The starting design is a nanobody that sits against a largely helical surface of a phage integrase central domain-containing protein from Moraxella caprae. Every statement about binding here rests on computed structures and outcomes, not on experiments.

Target sequence: MDPLENRDAQKQNELIKRANTLNHFIDEWQTIQHAKNLAPDTYRKQNDNTARIRKSLGHLQITDISPATIIEFVNDIQKTRIYKGIEVKGVLKSILQIAVSRRIINHNPASDLTGTYT

Starting nanobody: QVQLQESGGGLVQAGGSLRLSCAASGTIFSIYNNGWYRQAPGKEREFVAAIFYTGGTFYADSVKGRFTISRDNAKNTVYLQMNSLKPEDTAVYYCAVFKYSDDSGYYKTYWGQGTQVTVSS

Modelled complex:
């Protein structure tokens, strides 16, 4: 393979991997939120909530995120910060709804979770 | 350092068309989400269109069906094709790149200098 073609193939592979991760859907969600012209405090809360999601779940393929994955993640937050866990769960649900709308998954795995505070 | 430069603005009659271009240095458009915003005199900057790095698009309701965002990865350039222009489309148009920064931990917007579009009756 020509070295120039190999660099292009590596860029395409990186784009494919990003397109299939939760980080891709977080990026899309944040772009759409930016279109809403929200208050600065709302952006700060969103940045904190998405940073938590990225750190723990962002690298996962969207199809590998199960209700059990989400319950474990939210419960870990809720050990010390119950209301932060509720906020983060709500944001995660909204992000995953983009994947449902794109028909990547048939059902939102954050819907109707048992075992987390509401 | 991210630098964005818009071009293609100008004066056009209502019903006309313009194509805006945004060239980038210091970033690669194809691996980030990109957008166009506009600001009319005395108004807040408002969203126009976005193109996601997967190629998907999202439009403000006021431009849907008239404007098309696209990207040429080989030229590292984002375009906004504006058809059926109306006087209310008169504004400075800004190119944007949206990046998550590992260094800051925040989603960041990088803006261009803007290009004036004026639509006369």
């Amino acid at each position: 393979m020509d070295p120039l073609e190999n660099r292009d193939a590596q860029k395409q592979n990186e784009l494919i991997k990003r397109a299939n991760t939760l980080n891709h859907f977080i990026d899309e969600w944040q772009t759409i939120q930016h279109a809403k012209n929200l208050a600065p405090d709302t952006y700060r809360k969103q940045n904190d909530n998405t940073a938590r999601i990225r750190k723990s779940l962002g690298h996962l393929q969207i199809t590998d995120i199960s209700p059990a994955t989400i319950i474990e993640f939210v419960n870990d937050i809720q050990k010390t910060r119950i209301y932060k866990g509720i906020e983060v769960k709500g944001v995660l649900k909204s992000i995953l709804q983009i994947a449902v709308s794109r028909r990547i998954i048939n059902h939102n795995p954050a819907s109707d979770l048992t075992g987390t505070y509401t | 350092q991210v630098q964005l430069q818009e071009s293609g603005g100008g004066l056009v009659q209502a019903g006309g068309s313009l194509r805006l271009s945004c060239a980038a240095s210091g970033t690669i458009f194809s691996i980030y989400n990109n957008g166009w915003y506009r600001q009319a005199p005395g108004k807040e900057r408002e969203f126009v269109a976005a193109i996601f790095y997967t190629g998907g698009t999202f439009y403000a309701d006021s431009v849907k069906g008239r404007f098309t965002i696209s990207r040429d990865n080989a030229k590292n350039t984002v375009y906004l094709q504006m058809n059926s222009l109306k006087p209310e489309d008169t504004a400075v148009y800004y190119c944007a790149v949206f990046k998550y920064s590992d260094d800051s931990g925040y989603y960041k917007t990088y803006w261009g200098q803007g290009t004036q579009v004026t639509v006369s009756s």

Numbering is sequential along each chain, not by an antibody scheme. The binder's CDR1 and CDR2 cover the target from Leu15 to Ile32, its framework meets target His34, Ala35 and Asn37, and its CDR3 reaches across to target Asn47 and Arg54. Each variant changes the binder and is compared with the baseline, the best design so far.

## Variant 1: F52H

Phe52 in CDR2 packs against target Glu28, Thr31 and Ile32. Can histidine take its place?

Prediction: The change is predicted to be severely damaging. No reliable pose emerges, perhaps because a smaller, polar ring covers this partly hydrophobic patch poorly.

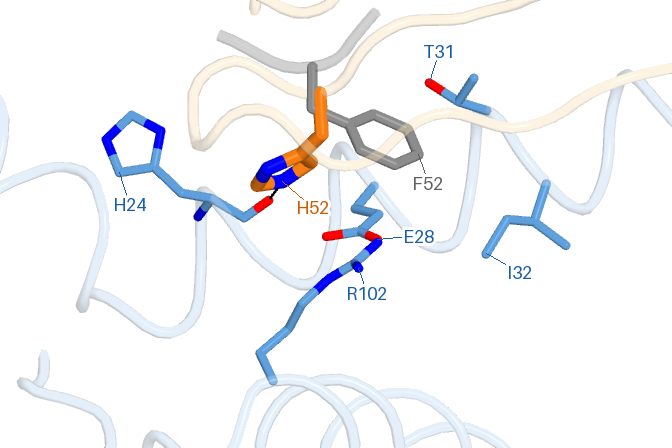
F52H near target Glu28, Thr31 and Ile32, with the old side chain gray, the new one orange and target residues blue. Only one of the repeated predictions is pictured each time, with dashes for its possible hydrogen bonds; the discussion ignores those that don't recur across predictions.

## Variant 2: Y53R, Y106R

Tyr53 in CDR2 lies against target Leu15, Arg18, His24 and Asp27, hydrogen-bonding to His24, while Tyr106 in CDR3 rests on target Asn47. What if both become arginine?

Prediction: The pair is predicted to be highly damaging. The binder finds no convincing placement, and the two changes cannot be judged separately.

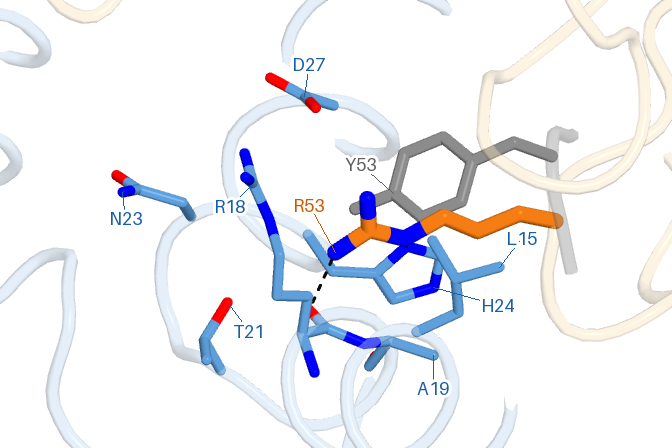
Y53R beside target Arg18, His24 and Asp27.

## Variant 3: Y53R, Y100R

What if the same Tyr53 change accompanies arginine in place of CDR3's Tyr100, which packs against target Arg54?

Prediction: This too is predicted to be severely damaging, with no dependable pose. Positive charge near target Arg18 and Arg54 may contribute, but no modelled contacts confirm it.

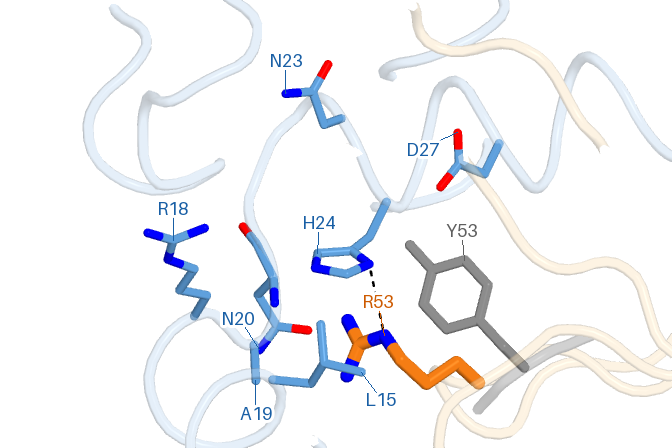
Y53R among target Leu15, Arg18 and His24.

## Variant 4: Y53H

Can histidine alone stand in for Tyr53 and its bond to target His24?

Prediction: The swap is predicted to be damaging. The pose is uncertain; the shorter ring may fail to span the same surface.

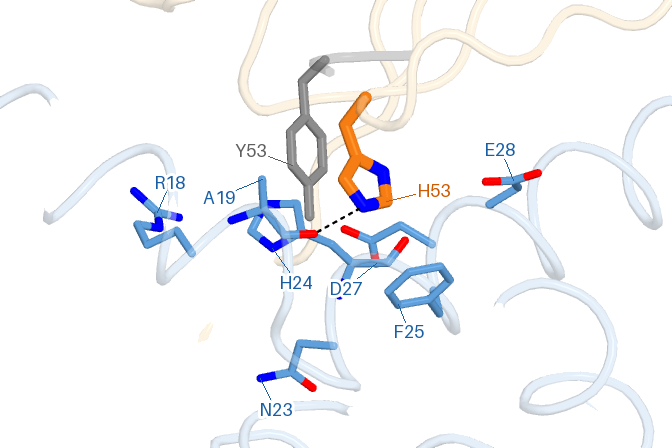
Y53H near target Arg18, His24 and Asp27.

## Variant 5: N33Q

Asn33 in CDR1 hydrogen-bonds to the target's Asp27 backbone and to Thr31, which it also packs against. What does one extra methylene do?

Prediction: Glutamine is predicted to be very damaging, leaving no trustworthy pose. The two bonds probably depend on asparagine's exact reach.

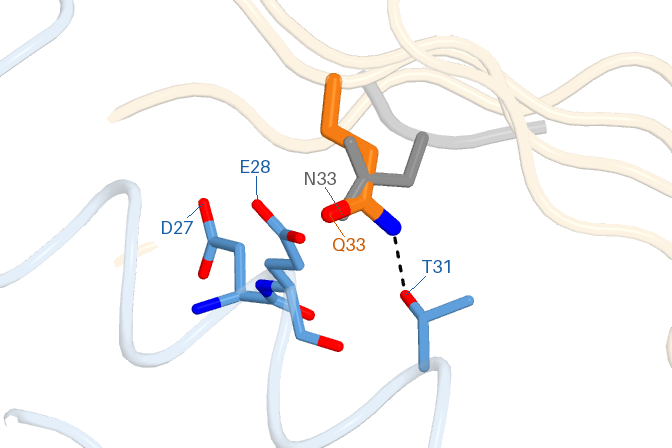
N33Q beside target Asp27, Glu28 and Thr31.

## Variant 6: F98H, Y107F

In CDR3, Phe98 packs against target Thr31 and His34. Tyr107 rests on target Gln30 and hydrogen-bonds to Thr31 and the Asp27 backbone. What if the first ring gains polarity and the second loses it?

Prediction: Together the changes are predicted to be advantageous, and they form the new baseline. His98 keeps the contact with target His34, and Phe107 covers Gln30 and His34. Binder Asp102 gains a salt bridge to target Arg18, while binder Tyr37 loses its bond to the His34 backbone. The tyrosine hydroxyl seems dispensable, though neither change can be credited alone.

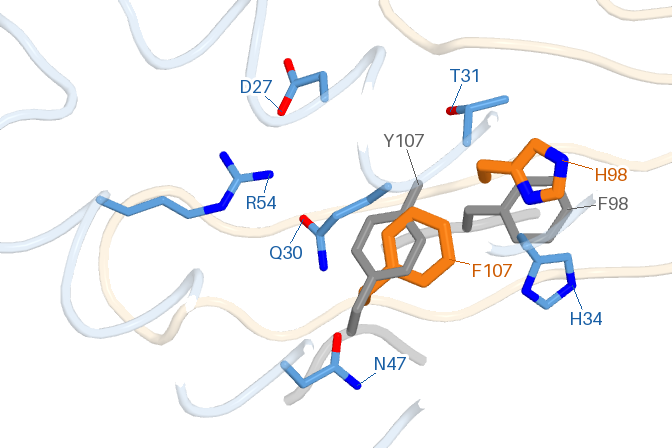
Y107F and F98H around target Gln30, Thr31 and His34.

## Variant 7: I28L, N33H

Ile28 in CDR1 only grazes target Asp8, whereas Asn33 bonds to target Asp27 and Thr31. How do leucine and histidine fare?

Prediction: The combination is predicted to be severely damaging, and no clear pose results. Losing Asn33 is the likelier cause, given variant 5.

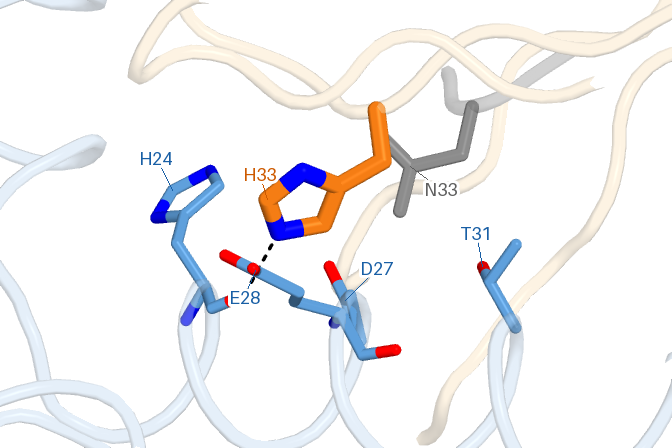
N33H near target Asp27 and Thr31.

## Variant 8: Y53R

In the current baseline, Tyr53 packs against target Leu15, Arg18 and Asp27 and hydrogen-bonds to the last two. What does arginine do by itself?

Prediction: Alone, it is predicted to be strongly damaging. The binder shifts, and Arg53 bonds to target His24 but lies near the like charge of Arg18. That single bond apparently cannot replace the tyrosine's contacts in this setting.

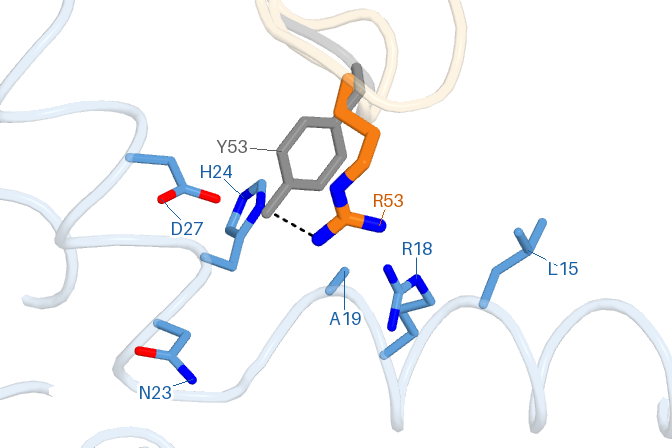
Y53R with target Arg18, His24 and Asp27.

## Variant 9: Y53F, G105N

Tyr53 bonds to target Arg18 and Asp27, and Gly105 in CDR3 skims target Ala51 and Arg54. What follows from phenylalanine and asparagine here?

Prediction: These changes are predicted to be damaging. The pose moves, placing Phe53 on target Ala19, His24 and Phe25, while Asn105 only brushes Arg54 and Lys55. The missing hydroxyl may have helped hold CDR2 in place.

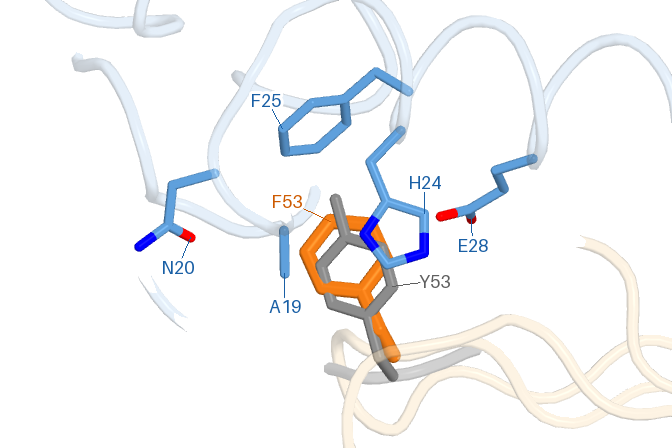
Y53F near target Ala19, His24 and Phe25, with the old binder laid onto the new pose.

## Variant 10: Y53L, Y100R, S104R

Tyr53 and Tyr100 both now pack against target Arg18 and Asp27, and Tyr100's backbone bonds to target Lys11. Ser104 in CDR3 hardly meets target Ala51. What do a leucine and two arginines bring?

Prediction: The trio is predicted to be damaging. In a shifted pose, Leu53 lies on target Ala19 and His24, and Arg104 contributes little contact. Arg100 forms a salt bridge with target Asp27 but sits close to Arg54. That repulsion, and the loss of binder Asp102's salt bridge, may outweigh the gain.

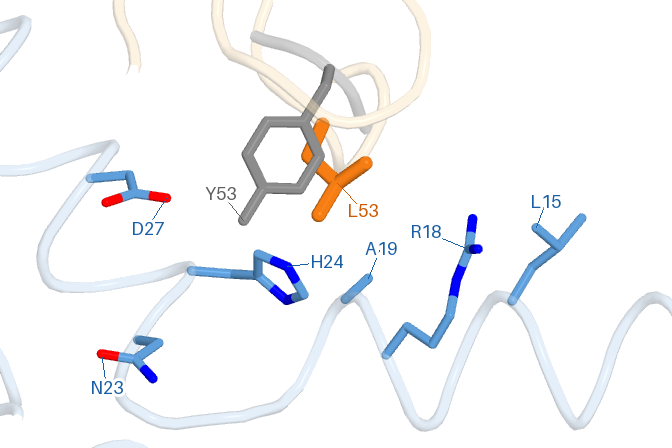
Y53L near target Ala19 and His24.

## Variant 11: N33T, S104Y, Y110H

Asn33 bonds to target Asp27 and Thr31, Ser104 grazes target Ala51, and CDR3's Tyr110 has no consistent partner. Can threonine, tyrosine and histidine replace them?

Prediction: The set is predicted to be highly damaging, with no credible pose. Suspicion again falls on position 33, where threonine lacks asparagine's amide.

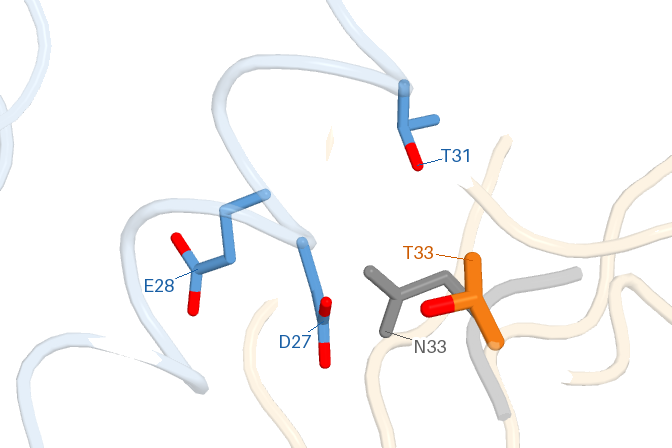
N33T beside target Asp27 and Thr31.

## Variant 12: S30F, F107T

Ser30 in CDR1 lightly touches target Leu15, and Phe107 covers target Gln30 and His34. What if one gains a ring and the other loses it?

Prediction: The exchange is predicted to be damaging. Phe30 finds no lasting contact, Thr107 bonds to target Asp27, and the binder moves, breaking both Asn33 bonds. The ring at 107 may help maintain the pose.

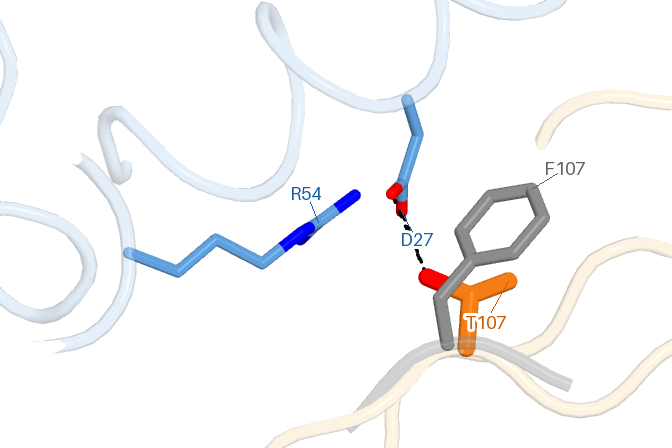
F107T near target Asp27 and Arg54, with the old binder laid onto the new pose.

## Variant 13: Y53R, G105L, T109I

Tyr53 bonds to target Arg18 and Asp27, Gly105 skims target Ala51 and Arg54, and Thr109 in CDR3 packs against and bonds to target His34. How does arginine fare alongside two aliphatic side chains?

Prediction: All three together are predicted to be advantageous and are carried forward. Arg53 packs against and bonds to target His24, Leu105 covers Ala51, Arg54 and Lys55, and Ile109 rests on His34. Binder His98 trades its His34 contact for a bond to target Thr31.

Because Y53R alone is damaging on the same baseline, the benefit probably depends on one or both CDR3 changes. Leucine plausibly suits the alanine methyl and the carbon stems of arginine and lysine, which glycine leaves uncovered.

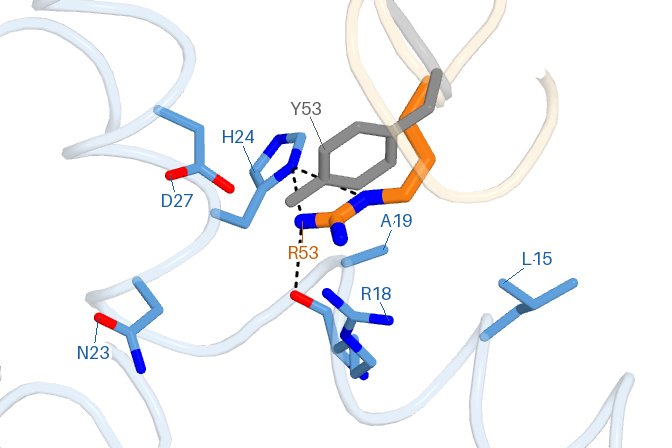
Y53R alongside target Arg18, His24 and Asp27.

## Variant 14: Y106R

Tyr106 now spreads over target Asn47, Asp48 and Ala51. Does arginine suit a spot next to an aspartate?

Prediction: The change is predicted to be severely damaging. Arg106 keeps only the Asn47 contact and forms no salt bridge with Asp48, suggesting that this site favors ring packing over charge.

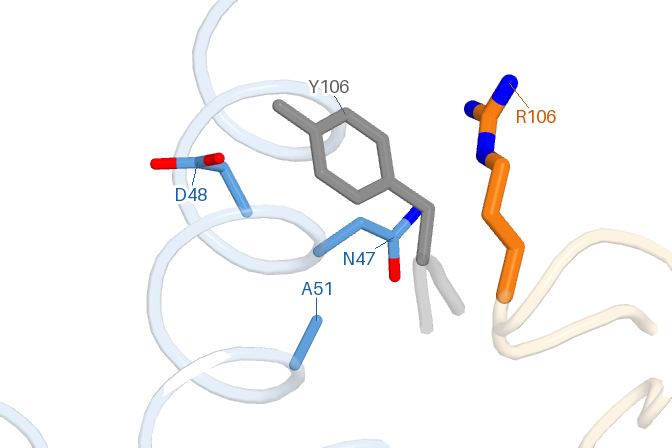
Y106R near target Asn47, Asp48 and Ala51.

## Variant 15: Y106W

How does a larger ring handle Tyr106's contacts with target Asn47, Asp48 and Ala51?

Prediction: Tryptophan is predicted to be damaging. It lies on target Arg44 and Asn47 and leaves Asp48 and Ala51, so its shape probably fits less well.

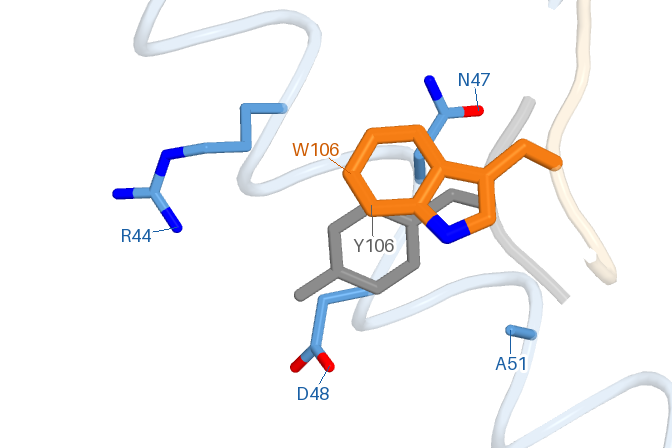
Y106W among target Arg44, Asn47, Asp48 and Ala51.

## Variant 16: Y100I

Tyr100 now bonds to target Asn23 and packs against Asp27 and Arg54. What happens with a compact, branched side chain?

Prediction: Isoleucine is predicted to be strongly advantageous and joins the baseline. Ile100 packs only against target Arg54, while binder Phe107 gains contact with target Thr31. Less bulk may let CDR3 settle, but the contacts do not explain so large a gain.

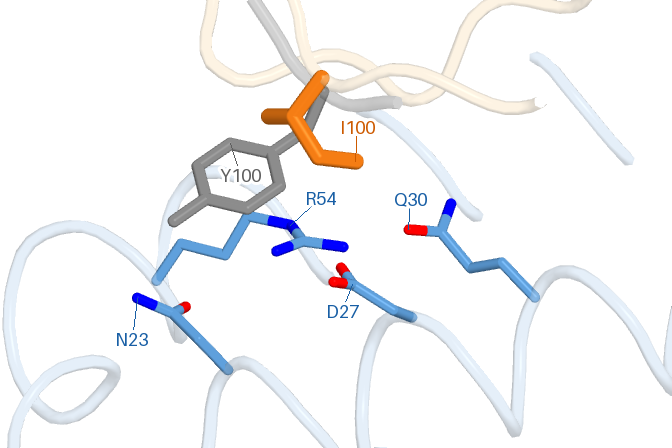
Y100I near target Asn23, Asp27 and Arg54.

## Variant 17: T54N, L105D, Y106F

Thr54 in CDR2 grazes target His24 and Glu28, Leu105 covers target Ala51, Arg54 and Lys55, and Tyr106 lies on target Asn47, Asp48 and Ala51. What do asparagine, aspartate and phenylalanine offer?

Prediction: This variant is predicted to be very damaging. Asn54 stays peripheral, Asp105 loses target Lys55 without gaining a salt bridge, and Phe106 loses target Asp48. Poorer coverage of this helix is a plausible cause, though no change is isolated.

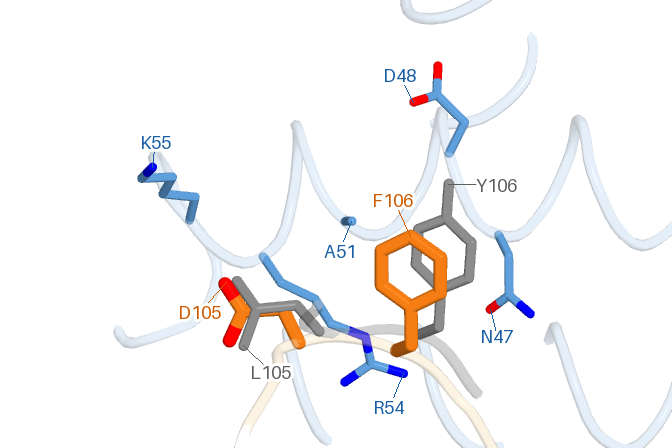
Y106F and L105D along target Asn47, Asp48, Ala51, Arg54 and Lys55.

## Variant 18: I109G

Ile109 packs against target His34. What if its side chain is removed?

Prediction: Glycine is predicted to be severely damaging, and no reliable pose remains. It probably both removes packing and loosens CDR3.

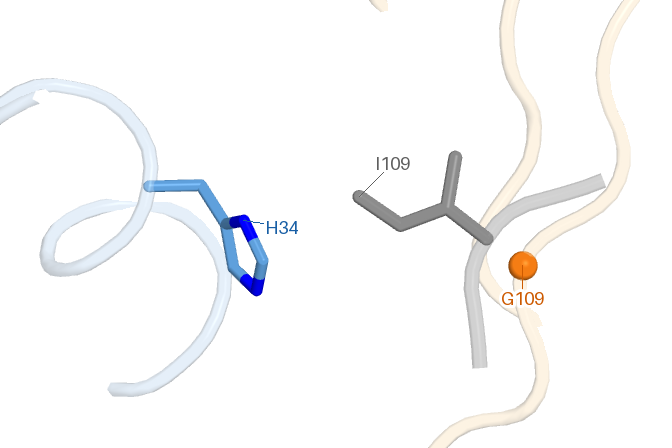
I109G beside target His34, with the variant laid onto the earlier design's pose.

## The best design

Variant 16 is the best overall, carrying Y53R, F98H, Y100I, G105L, Y107F and T109I. Its interface is modelled with confidence, and it is predicted to be a large improvement on the start.

Final nanobody: QVQLQESGGGLVQAGGSLRLSCAASGTIFSIYNNGWYRQAPGKEREFVAAIFRTGGTFYADSVKGRFTISRDNAKNTVYLQMNSLKPEDTAVYYCAVHKISDDSLYFKIYWGQGTQVTVSS

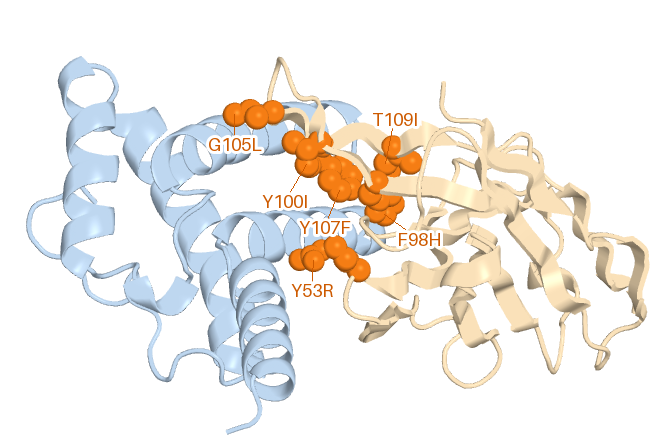
The final complex, with the target pale blue, the binder pale orange and side chains that differ from the start as orange spheres.

## What this target wants

Along the target's Asp27 to Ala35 stretch, the predictions favor precise hydrogen bonds surrounded by packing. Binder Asn33 and His98 supply the bonds, Phe47, Phe52, Phe58 and Phe107 supply aromatic faces, and Ile109 covers target His34. Along target Asn47 to Lys55, they favor aliphatic side chains at binder positions 100 and 105 and tyrosine at 106.

Binder position 53 depends on context. Arginine bonds to target His24 despite the nearby Arg18, but is favored only in designs that also carry Leu105 and Ile109.

The predictions argue against replacing Asn33, putting histidine at 52, swapping Tyr106 for arginine or tryptophan, or removing the side chain at 109. They also discourage adding a charge merely because an opposite one is nearby: even the target's charged Arg54 and Lys55 are met by hydrophobic side chains in the best design.